Engineer: The target is a DUF4911 domain-containing protein from Bdellovibrionota: MSATDYKTQLWHLVLRAPKEESAFIYFQLESNEGLAFYSTLDSSLNAEYRDIELHSPISLKPEVEQFLSYLESKISLERIVDEVIEDTAHIKGHQN

The starting antibody Fv, with its heavy (HC) and light (LC) chains each numbered sequentially, is: VH: EVQLQQSGAELVRPGASVKLSCTASGFTITDVTIHWVKQRPEQGLEWIGRINPSNGDTRYAPKFQDKATITADTSSNTAYLQLSSLTSEDTAVYYCTRPASETVDYLAYWGQGTTLTVSS VL: DIQMTQTTSSLSASLGDRVTISCRASQDIERRLNWYQQKPDGTVKLLIYYTTFLRSGVPSRFSGSGSGTDYSLTISNLEQEDIATYFCQQDKSKTTTFGGGTKVEIK

Predicted starting complex, target first:
């Protein structure tokens, strides 16, 4: 399989949780280093909820599913975005 | 490839009932909810309701509560919209559509639409 | 029910124009706002979900913005293929609703 095939797909998630649970989610993400690139979306910073965006290589989907199942067993969590997208770095990124 | 194939155009008389179909290919309808949307001529889109085919659970917009019945047949991978007591107000294009995945609500895949004409 | 309002039902613009379509919700929809394009032949496509994310294959000239009750869709450089009717839709409620649509025409 070419490197391009491996790099072309990301799992794009936005997770919504009560704002008080965000510290727990971040702790779990830090404890599972390498599963995803993550950040809190600025639009939720003044809300009663936090929207946490994740991007993960599609090859890690089983590990991420297991991680999400664990979170869902502990806290109220909603997936409001769930897409497989193409990594556009070779198309849209600045290579130069 | 995910596709929703809808049944052909219907011409019916007022007072009758009609059952429109939406057959899925490239996925199993128990994987997601199936939604129905109405569009009258030169009008906007109106959500009718949806079914969760895995358990038969339905939800309808209040306007359609007494007009529409949504069902699914998992063995044929087909969802249905039944409309009763037809009037000229029911003349429209009807779309079936589904979300991107089991967990989200934005409607990512759409059928081609079925034209229903209710004429005396 | 959450009411979605697109006050502009039709607009005319020239090729290359920047076009902005507005959508207002009757209550806070927490950015759960999607945009759909309906071509003249009746084909409906999802363009944007969760206010700002482009569906795969949607040209980058489309963008979305907004929060709370006020949302917009922008086409930065109108092309002939963008002649269509554009609908907003909220999915915050289990009873989802669409805006009335905004038809875009070339003058």
């Amino acid at each position: 399989m070419s490197a391009t095939d491996y790099k072309t797909q990301l799992w794009h998630l936005v997770l919504r949780a009560p704002k008080e649970e965000s510290a727990f989610i971040y702790f779990q993400l830090e404890s599972n280093e390498g599963l995803a690139f993550y950040s809190t979306l600025d639009s939720s910073l003044n809300a009663e909820y936090r929207d946490i965006e994740l991007h993960s290589p599609i090859s890690l989907k089983p590990e991420v599913e297991q991680f999400l199942s664990y979170l869902e067993s502990k806290i109220s969590l909603e997936r409001i975005v769930d897409e497989v997208i193409e990594d556009t770095a070779h198309i849209k990124g600045h290579q130069n | 490839e995910v596709q929703l194939q809808q049944s052909g155009a219907e011409l019916v008389r007022p007072g009758a009932s009609v059952k429109l179909s939406c057959t899925a290919s490239g996925f199993t309808i128990t994987d997601v909810t199936i939604h129905w949307v109405k569009q009258r001529p030169e009008q906007g889109l109106e959500w009718i309701g949806r079914i969760n085919p895995s358990n038969g659970d339905t939800r309808y917009a209040p306007k359609f509560q007494d007009k529409a019945t949504i069902t699914a047949d998992t063995s044929s991978n087909t969802a249905y919209l039944q409309l009763s007591s037809l009037t000229s107000e029911d003349t429209a294009v009807y779309y079936c559509t589904r979300p991107a995945s089991e967990t989200v609500d934005y409607l990512a895949y759409w059928g081609q639409g079925t034209t229903l004409t209710v004429s005396s | 029910d959450i009411q979605m309002t697109q006050t502009t039902s039709s607009l005319s613009a020239s090729l290359g124009d920047r076009v902005t379509i507005s959508c207002r919700a009757s209550q806070d929809i927490e950015r759960r706002l999607n945009w759909y394009q309906q071509k003249p032949d009746g084909t409906v496509k999802l363009l944007i979900y969760y206010t700002t994310f482009l569906r795969s294959g949607v040209p980058s000239r489309f963008s979305g913005s907004g929060s709370g009750t006020d949302y917009s869709l922008t086409i930065s450089n109108l092309e002939q293929e963008d002649i269509a009717t554009y609908f907003c839709q909220q999915d915050k409620s289990k009873t989802t609703t669409f805006g009335g649509g905004t038809k875009v025409e070339i003058k």

Analyst: Every structure and every verdict on binding here comes from prediction rather than measurement.

Engineer: HC S101, in CDR-H3, only grazes target D82. What does S101->H do?

Analyst: Predicted affinity is lower. Histidine rests against target D82, but the closer contact brings no benefit, for reasons the contacts leave unclear.

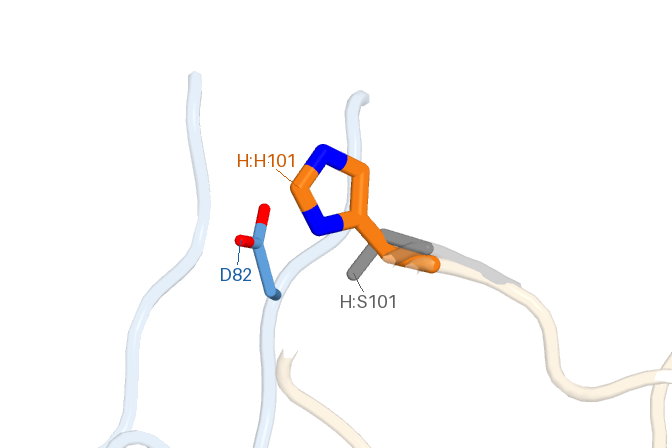
HC S101->H beside target D82, with the old side chain gray, the new one orange and target residues blue. Throughout, dashed lines are the polar contacts of just the one model drawn; the text follows the consensus of the predictions, so the two can differ.

Engineer: Framework residue LC Y49 lies against target V81 and E83. What about Y49->I?

Analyst: The modelled interface improves, and this variant becomes the baseline. Isoleucine keeps those contacts, while LC R55 now settles against target E83. The smaller side chain may give that arginine room to approach the acid.

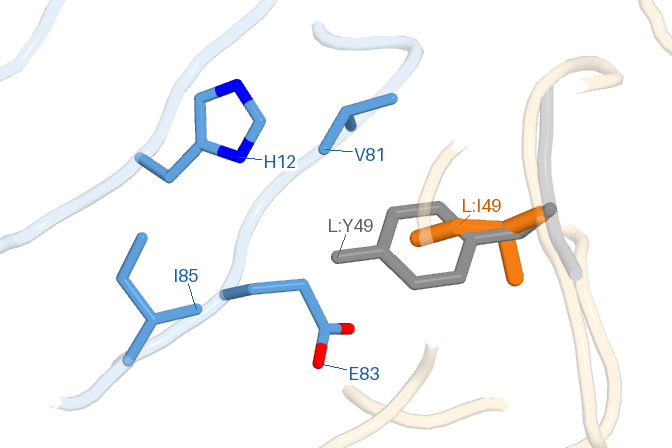
LC Y49->I with target H12, V81, E83 and I85.

Engineer: In CDR-L1, LC E30 makes a salt bridge and backbone hydrogen bond with target R16 and touches target Y49. LC K92, in CDR-L3, has no steady partner. How do E30->S and K92->Y fare together?

Analyst: The pair is predicted to be deleterious. Serine trades the salt bridge for a hydrogen bond and keeps the other contacts, while tyrosine just brushes target R16. Losing negative charge near that arginine may matter, but either edit could be responsible.

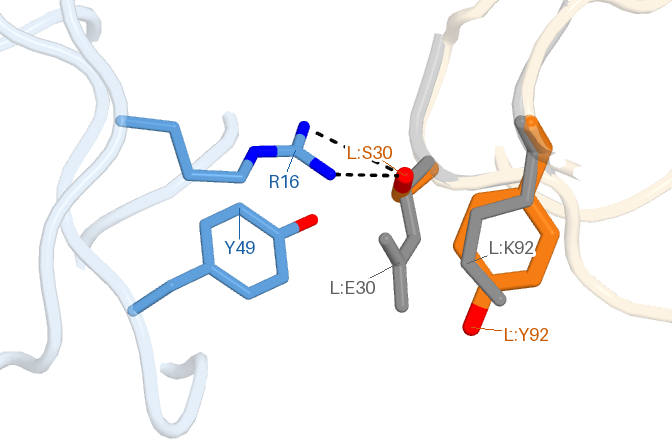
LC E30->S and K92->Y with target R16 and Y49.

Engineer: HC A100, in CDR-H3, hardly reaches target E83. What happens with A100->T?

Analyst: Predicted affinity is about the same, so the baseline stays. Threonine hydrogen-bonds to the backbone of target D82 and contacts E83, and HC S101 also bonds to D82. However, HC Y106 loses its hydrogen bond to target E83, so gains and losses may cancel.

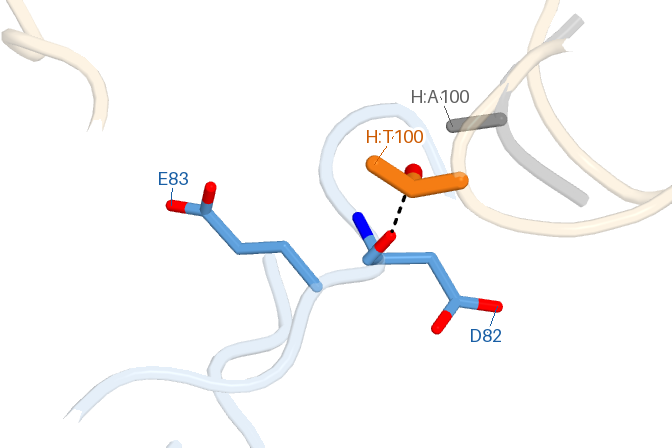
HC A100->T with target D82 and E83.

Engineer: Back at HC S101, with its faint contact to target D82, what about S101->R?

Analyst: It is predicted to be neutral and is not kept. Arginine forms a salt bridge with target D82 but also approaches target K61, where repulsion may offset the attraction.

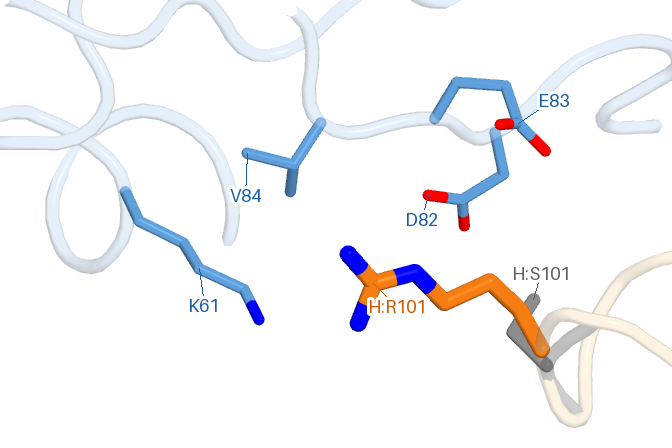
HC S101->R with target K61, D82, E83 and V84.

Engineer: HC T103, in CDR-H3, leans on target R79 and hydrogen-bonds to D82. What does T103->V give?

Analyst: That variant is less likely to bind, by the model. Valine touches target R79 and D82 but has no hydroxyl for the hydrogen bond. A purely nonpolar side chain probably suits these charged neighbours poorly.

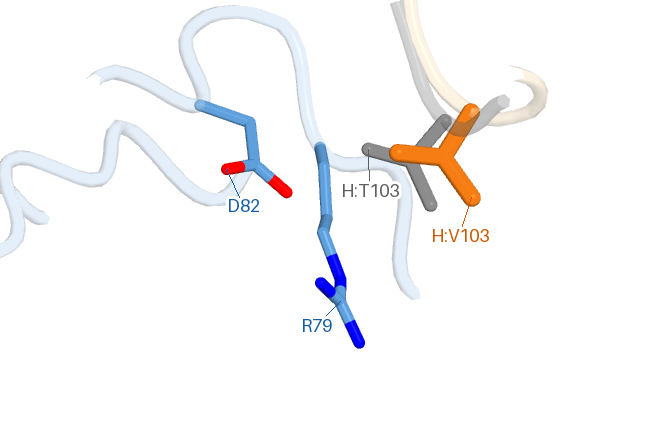
HC T103->V with target R79 and D82.

Engineer: LC R55, in CDR-L2, has a salt bridge with target E83 in the baseline. And R55->N?

Analyst: It is expected to reduce affinity. The shorter, uncharged asparagine scarcely reaches target E83. Losing the salt bridge seems to outweigh a new contact between LC F53 and target E53.

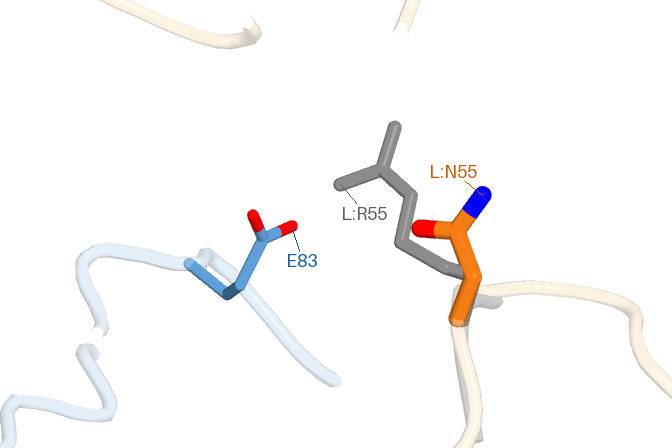
LC R55->N with target E83.

Engineer: What if HC T103, against target R79 and bonded to D82, takes the edit T103->N?

Analyst: The modelled interface is about as good, and threonine stays. Asparagine keeps the contact with target R79 and loses the bond to D82, but HC S101 gains one there. That bond, or retaining polarity, may explain why it fares better than valine.

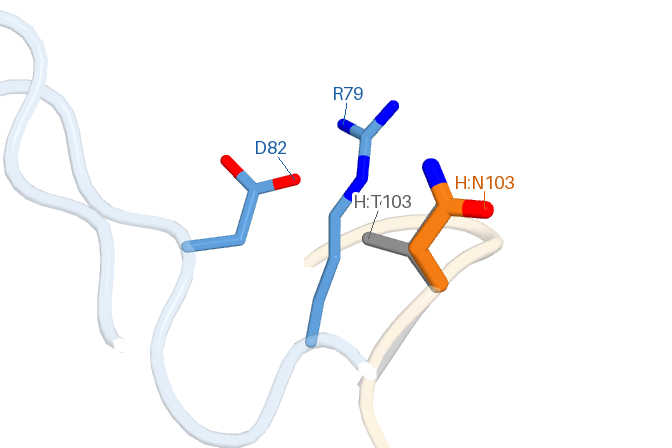
HC T103->N with target R79 and D82.

Engineer: LC Y50, in CDR-L2, covers target L41, I80 and V81 and hydrogen-bonds to D51. How does Y50->R do?

Analyst: Predicted affinity hardly moves, leaving the baseline in place. The pose shifts, with arginine touching target I80 and pairing with E78, but also nearing the positive R16. LC E30 loses its backbone bond to target R16, so the changes plausibly balance.

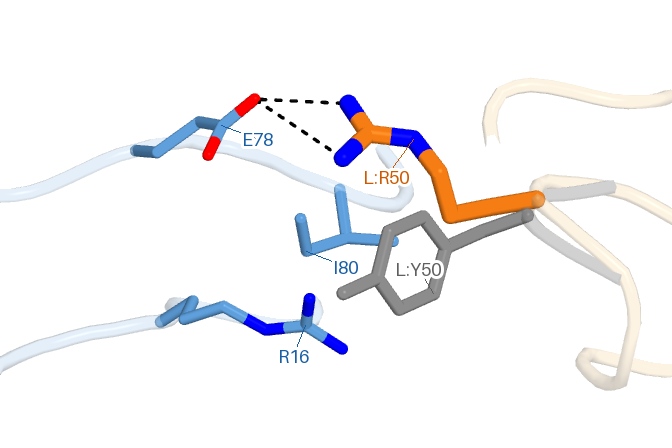
LC Y50->R with target R16, E78 and I80, the old binder superimposed on the new pose.

Engineer: And Y50->A, replacing that same LC tyrosine on the target's hydrophobic patch?

Analyst: Predicted affinity is higher, making this the baseline. Alanine only skims target I80 and V81, and the bond to D51 is gone, but LC F53 now reaches target L41. Removing bulk may let neighbours settle better. Still, LC F53 gains that contact in the arginine variant too, so it is not a full explanation.

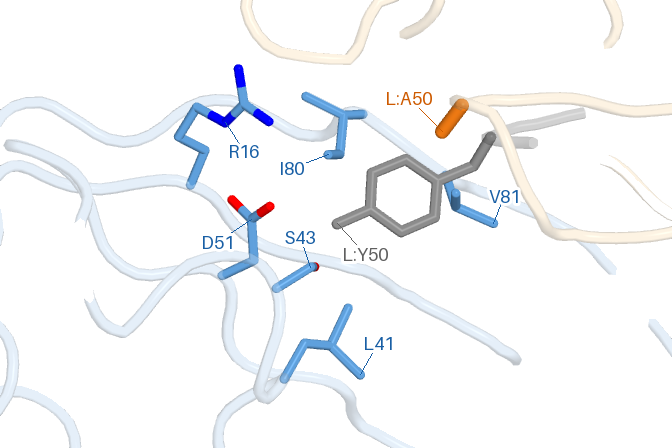
LC Y50->A with target R16, L41, S43, D51, I80 and V81.

Engineer: HC A100 still grazes target E83, and HC T103 contacts target R79 and bonds to D82. What about A100->T with T103->K?

Analyst: Together they are expected to enhance affinity, and both enter the baseline. Threonine bonds to the backbone of target D82, while lysine stays against R79 and reaches E72 for a salt bridge. That new charge pair may help, but lysine never appears alone, and threonine's neutral result comes from an earlier baseline, so the credit cannot be divided.

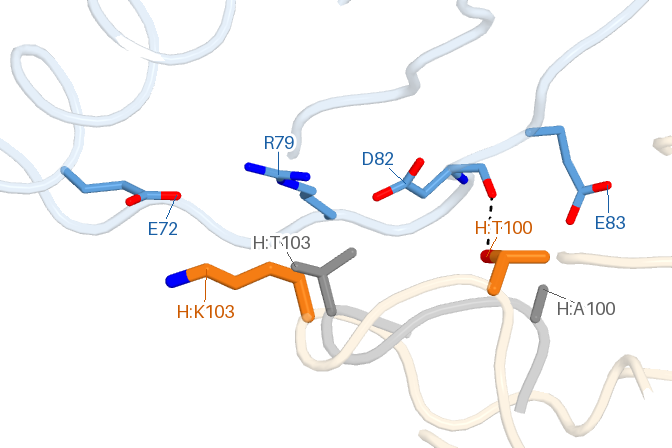
HC A100->T and T103->K with target E72, R79, D82 and E83.

Engineer: HC V104, in CDR-H3, now rests on target R79, and LC E30 still engages target R16 and Y49. What comes of HC V104->Y with LC E30->V?

Analyst: This variant is far less likely to bind, by the model. It has no reliable predicted placement, so its contacts cannot be read. Tyrosine may crowd the loop and valine may suit target R16 poorly, but both ideas are conjecture.

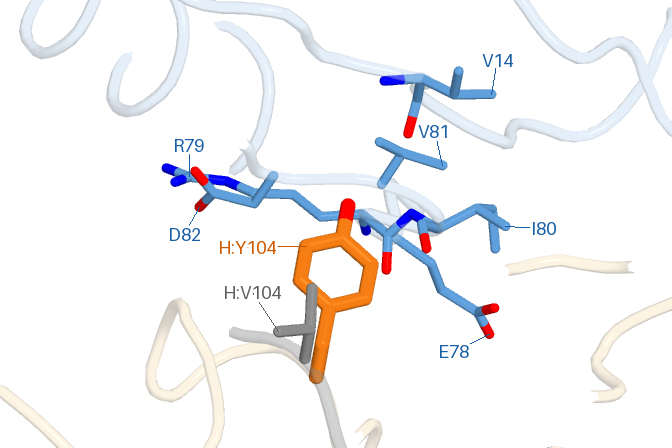
HC V104->Y with target V14 and E78 through D82, the variant superimposed on the earlier design's pose.

Engineer: HC Y106, also in CDR-H3, lies against target V81 and E83, hydrogen-bonding to E83 and the D82 backbone. What if Y106->I accompanies HC V104->H, at the contact with target R79?

Analyst: The modelled interface deteriorates sharply. Histidine bonds to the backbone of target D82, but isoleucine loses the tyrosine's contacts and merely brushes I80. LC I49 and R55 also lose their contact and salt bridge, respectively, with target E83. The tyrosine may organize this region, though neither edit is isolated.

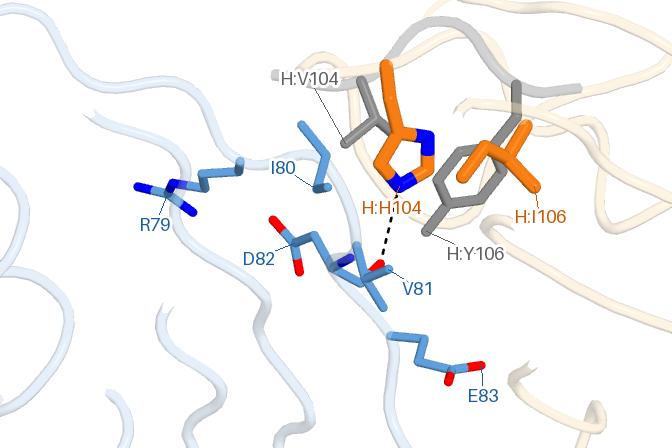
HC V104->H and Y106->I with target R79 through E83.

Engineer: What about LC E30->D alone, where glutamate pairs with target R16 and touches target Y49?

Analyst: The edit is predicted to be neutral, so glutamate stays. The shorter aspartate loses the salt bridge but keeps the backbone bond to target R16 and the contact with target Y49. The bridge itself thus seems dispensable, at least while the charge remains.

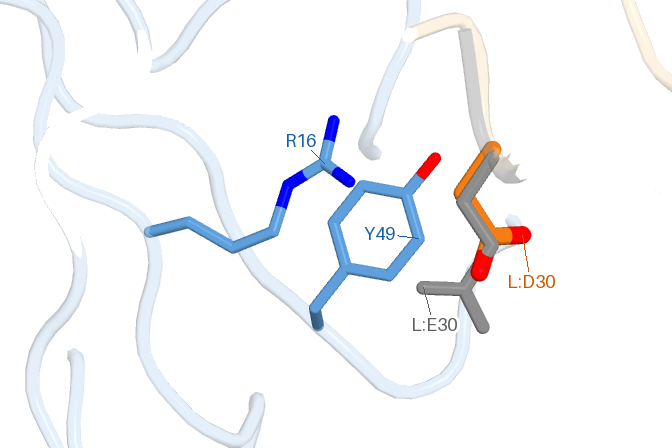
LC E30->D with target R16 and Y49.

Engineer: LC S56, in CDR-L2, lightly touches target V84 and I85. What does S56->D do?

Analyst: Binding is about equally likely, by the model, and the edit is not kept. Aspartate contacts target I85 and bonds to the backbone of E86, but repulsion from that glutamate's side chain may cancel the gain.

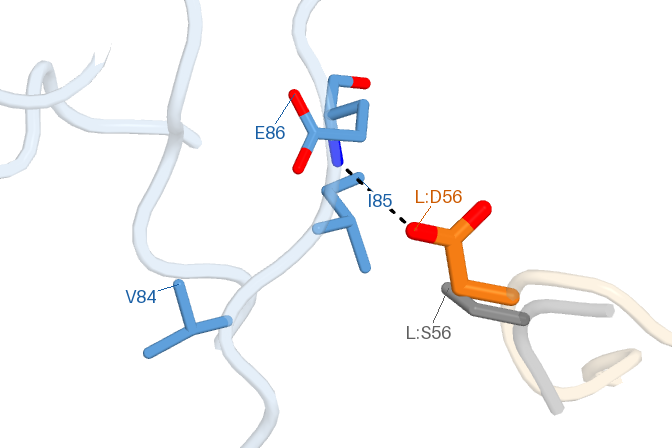
LC S56->D with target V84, I85 and E86.

Engineer: Which design is best overall?

Analyst: The one carrying HC A100->T and T103->K with LC Y49->I and Y50->A. Its predicted affinity is far higher than the starting design's, and its interface is modelled with confidence: VH: EVQLQQSGAELVRPGASVKLSCTASGFTITDVTIHWVKQRPEQGLEWIGRINPSNGDTRYAPKFQDKATITADTSSNTAYLQLSSLTSEDTAVYYCTRPTSEKVDYLAYWGQGTTLTVSS VL: DIQMTQTTSSLSASLGDRVTISCRASQDIERRLNWYQQKPDGTVKLLIIATTFLRSGVPSRFSGSGSGTDYSLTISNLEQEDIATYFCQQDKSKTTTFGGGTKVEIK

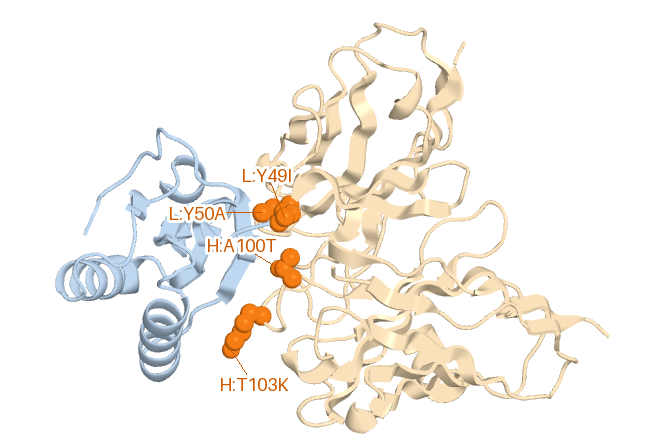
The final complex, with the target pale blue, the binder pale orange and side chains that differ from the start as orange spheres.

Engineer: What does this target want from a binder?

Analyst: The predictions favor a grip on the target strand from E78 to E83. Tyrosine at HC 106 supplies both packing and hydrogen bonds, small hydroxyl side chains at HC 100 and 101 bond to target D82, and a compact HC V104 meets target R79. Aromatic LC F53 covers target H12, V14, L41 and V81, with smaller nonpolar residues preferred over tyrosine at LC 49 and 50. Complementary charges surround this core: HC K103 with target E72, LC R55 with target E83, LC R32 with target E78, and an acid at LC 30 near target R16.

The predictions disfavor histidine at HC 101, valine at HC 103 and losing the arginine at LC 55. On the evidence of paired edits only, they also caution against rings at HC 104, replacing HC Y106 and removing the charge at LC 30. New charges placed close to a like charge bring no predicted gain.